How does an antibody grip a surface that offers so few side chains to hold? This site on a bacterial FeoA-like domain protein, from a family associated with ferrous iron transport, combines a glycine-rich loop, a small hydrophobic patch on neighboring strands, and helices bearing charged residues. The variants below are changes to an antibody Fv directed at that surface. All structures and outcomes here are computed, with predicted complexes assessed at their interface, and nothing is measured.

Target: MMRSIPLAMAEVGEKISIQFVAGGRGLQQRLVSMGLNVGSEIEVIGKGAFGPVLITTGDTRLAIGAGMAEKIMVSPLNP

Starting Fv: VH: EVTLKESGPALVKPTQTLTLTCTFSGFSLSASVVGVGWIRQPPGKALEWLANIWGADVKDYNPSLKNRLTISKDTSKNQVVLTMTNMDPVDTATYYCARLDDISYAVWGQGTMVTVSS VL: DIQMTQSPSSLSASVGDRVTITCLASEDISKYLAWYQQKPGKAPKLLIYADSSLQSGVPSRFSGSGSGTDYTLTISSLQPEDFATYYCQQQFDAAPTFGGGTKVEIK

This is the structural model for those sequences.
């Protein structure tokens, strides 16, 4: 069984995939506009104590606001 | 002490490209979640966010202006540069740079007024 | 974009009054909201971040509260130096948006 956690709790250096979005339609649309959706594989490259989660999708680097990061559920990519 | 100062032209003609420089001291953009943002304010109107750049070279742009904006940094000079193409008189505003402390714009420059007119 | 609707657009109050300013978000922003004070000719100054956290050096008469889409800035006893325009700003996503501002004037 694959565990999911909020993106806000993922550690720097973790490689993860988006499992589902716990927010409303507006959040889903914002993620799509950023090139992110369920199944997207991302890596956490930075975190603040109260602030955004910085991620990469390979060629693209993005800031995910702390509120959004609490509503994006992710799971680890296995080796 | 953290300080930021905006510099650039006070007058720009329509269609020209605006280049603004934010020179800062008292911090470094090498930290991944410290950033600099640009915010503008037309005379008598509300604040409007333009762009952010983070220490990890992560960049965010106002979606309504995305095609006109480019943000970059020069960490050796403690500078952030904003360019905005195809200026129009409605872009007349005071332009601020501000230090982005994790979640908020905690320290602001004094702003620079840019007038766009023929 | 998350739209922030601020009310009232202006108000007049006397020194010592309790002043309340409201900010409505177009969607749930989960308390990720900041408040700024701006005096004429000056840059904005951060007052409150994350809904209710007071920035260092800000007097305790300023407080923030709210949840979901509804947020309030309160000045418990207005002082002469509090005449300014106040802005809310969402920090839920990485594309911040500001309210339209509330101008506070002395009666």
């Amino acid at each position: 069984m694959m565990r999911s956690i909020p993106l806000a709790m993922a550690e720097v250096g973790e490689k993860i995939s988006i499992q589902f979005v716990a927010g409303g339609r507006g959040l889903q649309q914002r993620l799509v506009s950023m090139g992110l959706n369920v199944g997207s594989e991302i890596e956490v490259i930075g975190k603040g104590a109260f602030g955004p989660v910085l991620i990469t999708t390979g060629d693209t680097r993005l800031a995910i606001g702390a509120g959004m990061a609490e509503k994006i559920m992710v799971s680890p990519l296995n080796p | 002490e953290v300080t930021l100062k905006e510099s650039g032209p006070a007058l720009v003609k329509p269609t020209q490209t605006l280049t603004l420089t934010c020179t800062f001291s008292g911090f470094s953009l090498s930290a991944s979640v410290v950033g600099v943002g640009w915010i503008r304010q037309p005379p008598g109107k509300a604040l409007e966010w333009l762009a952010n750049i983070w220490g990890a070279d992560v960049k965010d742009y106002n979606p309504s202006l995305k095609n006109r904006l480019t943000i970059s940094k020069d960490t050796s000079k403690n500078q952030v540069v904003l360019t905005m193409t195809n200026m129009d008189p409605v872009d007349t505003a005071t332009y601020y740079c501000a230090r982005l402390d994790d979640i908020s714009y905690a320290v602001w420059g004094q702003g620079t007024m840019v007038t766009v007119s023929s | 974009d998350i739209q922030m609707t601020q009310s009232p657009s202006s108000l007049s109050a006397s020194v010592g009054d309790r002043v309340t300013i409201t900010c409505l978000a177009s969607e749930d922003i989960s308390k990720y909201l900041a408040w700024y004070q701006q005096k004429p000719g000056k840059a904005p100054k951060l007052l409150i971040y994350a809904d209710s956290s007071l920035q260092s050096g800000v007097p305790s008469r300023f407080s923030g509260s709210g949840s979901g889409t509804d947020y309030t800035l309160t000045i418990s006893s207005l002082q002469p130096e509090d005449f300014a325009t106040y802005y809310c700003q969402q920090q839920f996503d990485a594309a911040p948006t500001f309210g339209g501002g509330t101008k506070v004037e002395i009666k």

Antibody residues carry HC or LC for the heavy or light chain and are numbered sequentially along each chain. Residues without a prefix belong to the target. Each variant is compared with the parent, the best design so far.

HC V33A trims a CDR-H1 valine that rests against K47, G48 and L54. Predicted affinity falls sharply, and no reliable bound pose emerges. Alanine is probably too short to reach both the loop and the adjacent strand.

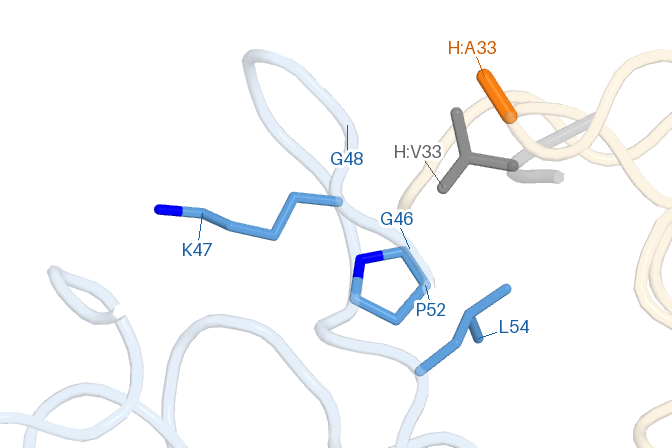
HC V33A overlaid on the parent's pose, with the old side chain gray, the new one orange, and target residues including K47, G48 and L54 blue. In every panel, a dashed line is a polar contact in that particular model; the text goes by what most predictions agree on, which may be fewer bonds.

LC Y32V replaces a CDR-L1 tyrosine that lies against A66, G67 and E70 and hydrogen-bonds to E70. The calculation strongly disfavors it and cannot place the antibody with confidence. Valine has neither a flat ring to cover the start of this helix nor a hydroxyl for the glutamate, and either loss could matter.

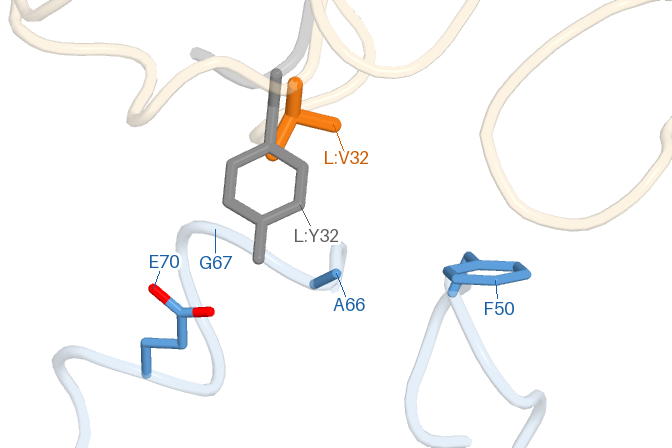
LC Y32V overlaid on the parent's pose, beside A66, G67 and E70.

The next variant combines HC S32R, LC Y32N and LC D93E. The CDR-H1 serine grazes I45, G46, K47 and L54, the tyrosine meets the helix as before, and the CDR-L3 aspartate touches M68 and forms a salt bridge with R30. Together they score far below the parent, with no dependable pose. Losing the tyrosine is a plausible cause, but the three effects cannot be separated.

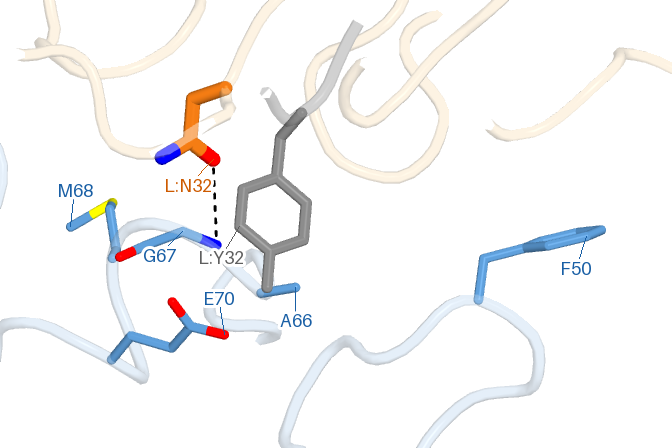
LC Y32N with F50, A66, G67 and E70.

HC V33Y, HC D60T and LC D51A come as a set. The valine contacts K47, G48 and L54, while HC D60 in CDR-H2 only brushes A63 and LC D51 in CDR-L2 has no consistent partner. Predicted affinity rises, and all three substitutions enter the parent. HC Y33 lies against K47 and G48, and the other two positions remain peripheral. Elsewhere, HC A56 gains contact with I45 and HC D102 with A49, while LC I2 leaves R30. A ring may suit the exposed loop backbone, though removing two negative charges could also contribute.

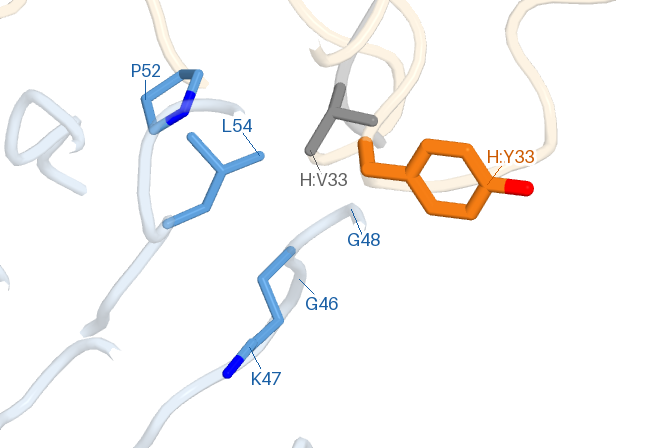
HC V33Y with G46, K47, G48, P52 and L54.

HC V58D puts a carboxylate in CDR-H2, where valine nestles against L54, R61, L62 and A63. It is computed to be highly unfavorable, leaving the pose unresolved. Even with R61 nearby, stripping water from a charge in this largely nonpolar patch is likely to be costly.

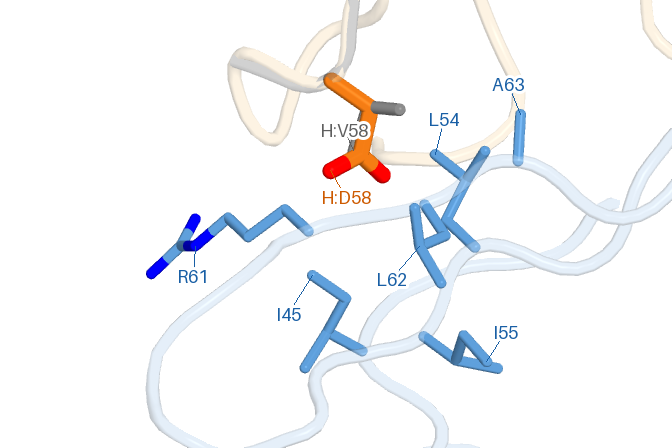
HC V58D overlaid on the parent's pose, among L54, R61, L62 and A63.

HC V58I lengthens that same valine on the strand patch by one carbon. This variant scores below the parent. Isoleucine reaches the same target residues, but HC A56 loses contact with I45, suggesting that the extra bulk nudges CDR-H2 out of position.

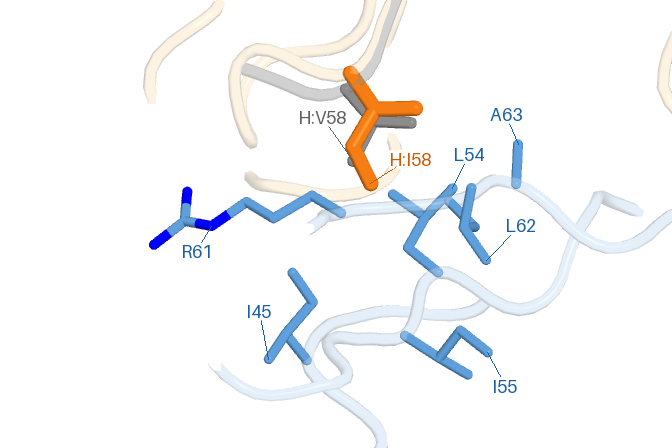
HC V58I with I45, L54, R61 and A63.

HC D102Y changes a CDR-H3 aspartate that sits against G48, A49 and F50 and hydrogen-bonds to the backbone of A49, F50 and G51, the last through its own main chain. The substitution is predicted to diminish binding greatly, and no convincing complex forms. A compact carboxylate can accept hydrogen bonds from neighboring backbone NH groups, an arrangement tyrosine probably cannot reproduce.

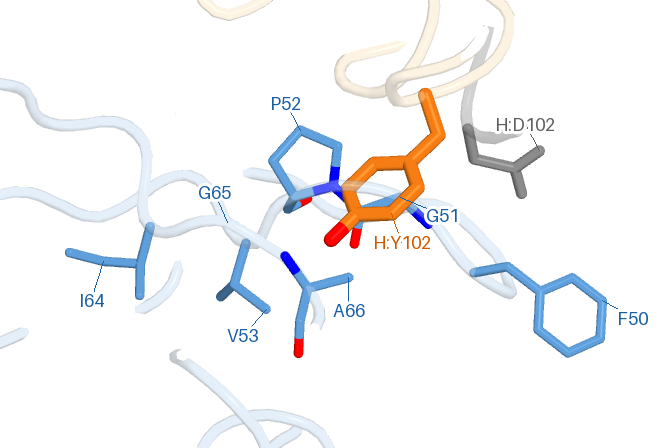
HC D102Y overlaid on the parent's pose, near F50, G51 and P52.

HC W54V and HC A56Y in CDR-H2 are joined by LC F92T in CDR-L3. The tryptophan covers P52, L54 and A63, and the alanine touches I45 while its backbone bonds to R61. The phenylalanine lies on G67, M68 and K71, with main-chain hydrogen bonds to the first two. Predicted affinity drops steeply, and the binding geometry becomes uncertain. Removing two aromatic surfaces and adding bulk at a small position could each do harm.

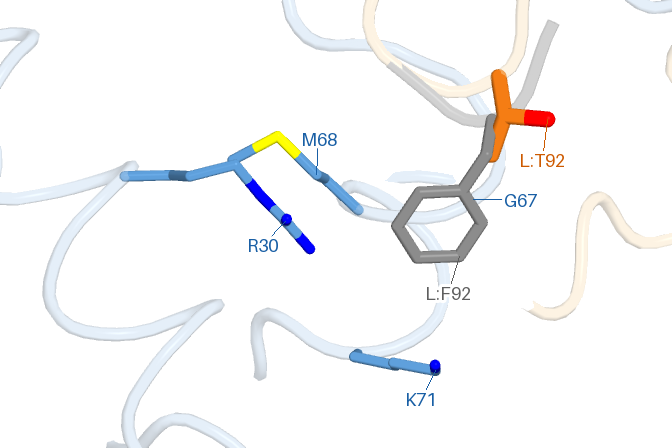
LC F92T with R30, G67, M68 and K71.

LC S30N alters a CDR-L1 serine that just skims K71. Predicted binding is essentially unchanged, so the parent keeps serine. The asparagine does form a hydrogen bond to E70, but at the edge of an interface such a bond may be worth little more than the bonds to water it replaces.

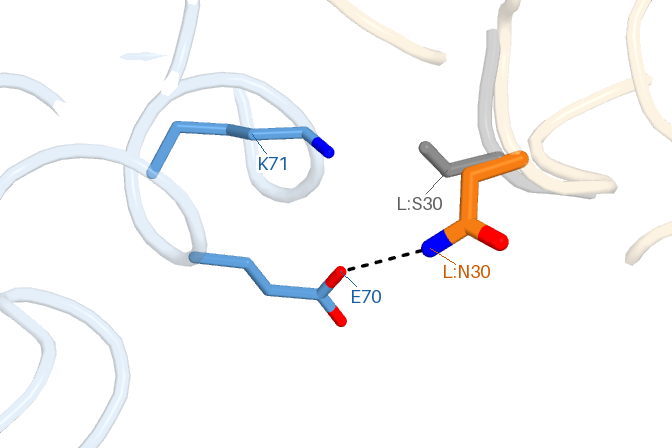
LC S30N beside E70 and K71.

HC S32N makes the same exchange in CDR-H1, where the parent's serine now hydrogen-bonds to the backbone of I45. The calculation favors it, and it is carried forward. Asparagine keeps that bond, while its neighbor HC Y33 gains contact with G46 and P52 and a hydrogen bond to the P52 backbone. The benefit therefore looks indirect, with the longer side chain perhaps letting the tyrosine settle into the loop.

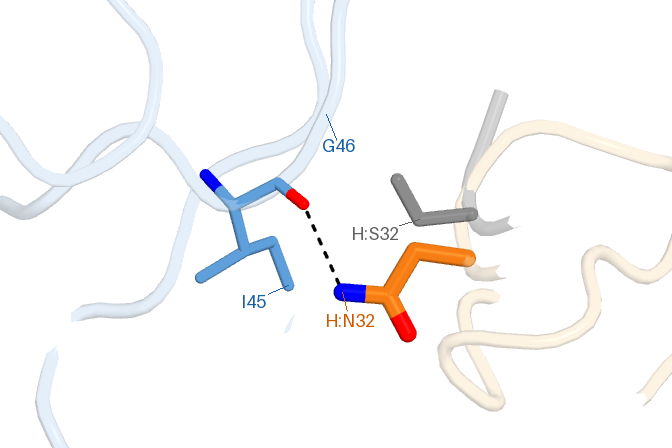
HC S32N beside I45 and G46.

HC V58Y is paired with LC D93Q. The valine occupies the strand patch around L54 and A63, and the aspartate at this stage contacts only M68. The pair scores far below the parent and yields no trustworthy pose. Crowding at HC 58 would fit the isoleucine result, although the light-chain substitution may share the blame.

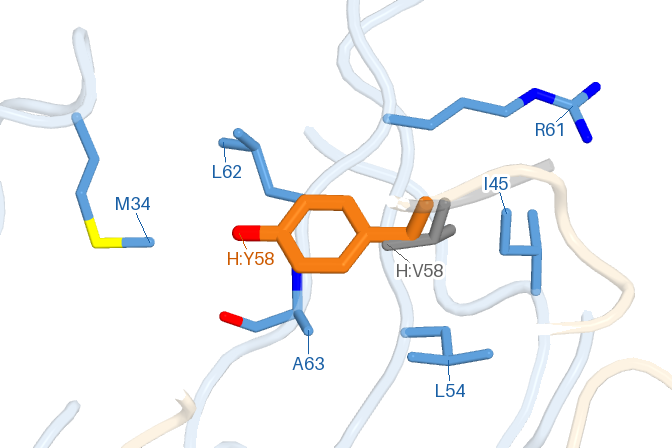
HC V58Y overlaid on the parent's pose, among L54, R61, L62 and A63.

HC V58F changes only the valine facing L54, R61, L62 and A63. It is strongly disfavored by the calculation, again without a well-defined complex. Phenylalanine is thoroughly nonpolar, so size and shape are the likely problem.

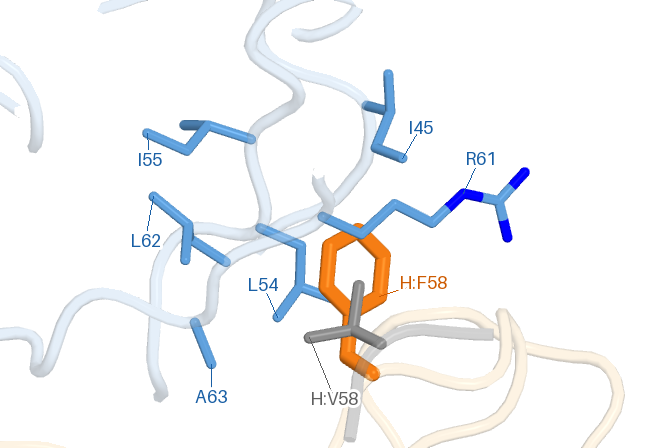
HC V58F with L54, R61, L62 and A63.

HC W54Y swaps in a smaller aromatic for the tryptophan spanning P52, L54 and A63. Predicted affinity falls. Tyrosine keeps P52 and L54 but misses A63, and HC Y33 loses its hold on G46 and P52, including the hydrogen bond. The broader indole seems both to bridge the strands and to support the nearby tyrosine.

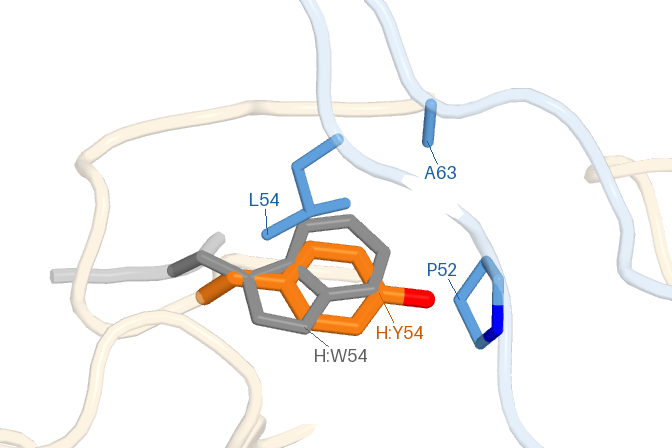
HC W54Y with P52, L54 and A63.

HC Y33I replaces the tyrosine that now touches G46, K47, G48, P52 and L54 and bonds to the P52 backbone. The change is computed to be unfavorable. Isoleucine reaches only K47 and L54. HC D102 also loses its main-chain bond to G51, and the framework residue LC Y49 loses contact with F50. With no other substitution involved, this suggests that the ring and hydroxyl hold the loop better than a branched aliphatic side chain can.

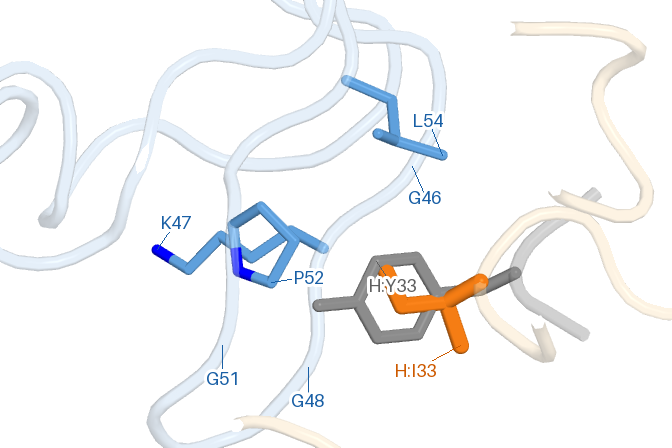
HC Y33I with G46, K47, G48, P52 and L54.

Another variant brings together HC D102N, LC Y32I and LC A94V. In the parent, the aspartate bonds to the backbone from A49 to G51, the tyrosine engages A66, G67 and E70, and the CDR-L3 alanine touches A63. The combination is predicted to diminish binding severely. Asparagine stays against G48 and F50 without the hydrogen bonds, isoleucine only grazes F50 and A66, and valine still meets A63. LC Y49 also parts from F50, and LC F92 from M68 and K71. The grip appears to loosen at both loop and helix, though no one substitution can be singled out.

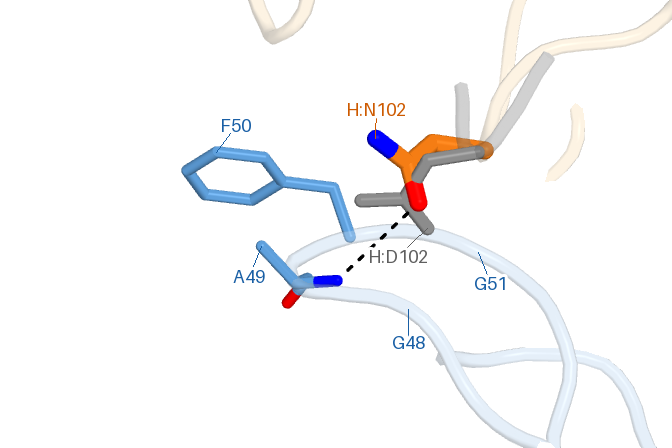
HC D102N with G48, A49, F50 and G51.

HC I103G removes a CDR-H3 side chain that leans on F50, while LC P96Y replaces a CDR-L3 proline with no regular target contact. The pair is predicted to boost binding, and both are kept. The new residues make only glancing contact, glycine with G51 and P52 and tyrosine with P52. LC A50 now meets F50, while LC F92 loses K71. These contacts do not clearly explain the gain, although the pair may reshape the space between the chains to fit the target loop.

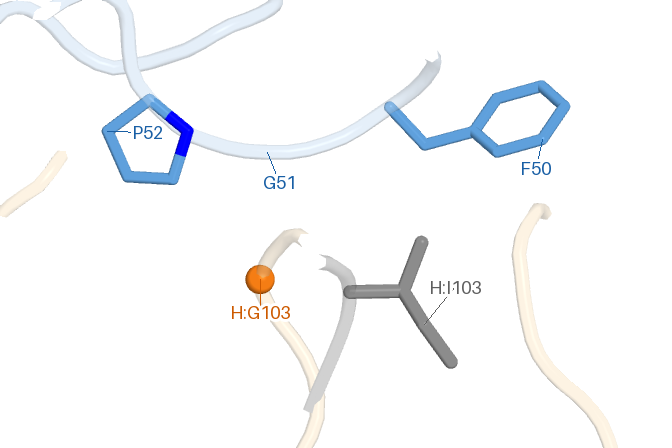
HC I103G with F50, G51 and P52.

That variant is the best overall, with predicted binding far above the starting design's and a confidently modelled interface. It carries HC S32N, HC V33Y, HC D60T, HC I103G, LC D51A and LC P96Y.

Final Fv: VH: EVTLKESGPALVKPTQTLTLTCTFSGFSLSANYVGVGWIRQPPGKALEWLANIWGADVKTYNPSLKNRLTISKDTSKNQVVLTMTNMDPVDTATYYCARLDDGSYAVWGQGTMVTVSS VL: DIQMTQSPSSLSASVGDRVTITCLASEDISKYLAWYQQKPGKAPKLLIYAASSLQSGVPSRFSGSGSGTDYTLTISSLQPEDFATYYCQQQFDAAYTFGGGTKVEIK

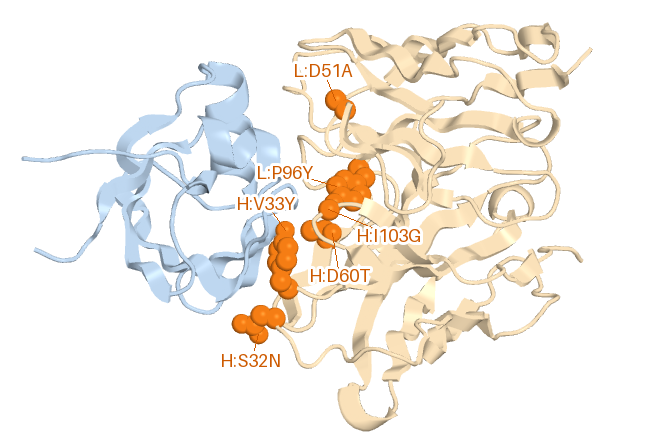
The whole final complex, with the target pale blue, the Fv pale orange, and side chains that differ from the start as orange spheres.

At the glycine-rich loop and the strand leading into it, the predictions favor side chains that bond to the target's backbone: asparagine at HC 32, tyrosine at HC 33 and aspartate at HC 102. On the strand patch, they favor a broad tryptophan at HC 54 beside a compact, nonpolar valine at HC 58. At the helix, they favor tyrosine at LC 32 to reach E70. LC F92 also lies along that helix and LC E27 pairs with R30, though neither is tested alone. Glycine at HC 103 and tyrosine at LC 96 are supported only as a pair.

The calculations argue against charge or added bulk at HC 58, against shrinking the aromatics at HC 33, HC 54 and LC 32, and against giving up the loop hydrogen bonds of HC D102. What they favor on this target is broad rings laid over its small residues, with short polar side chains placed to meet its exposed backbone.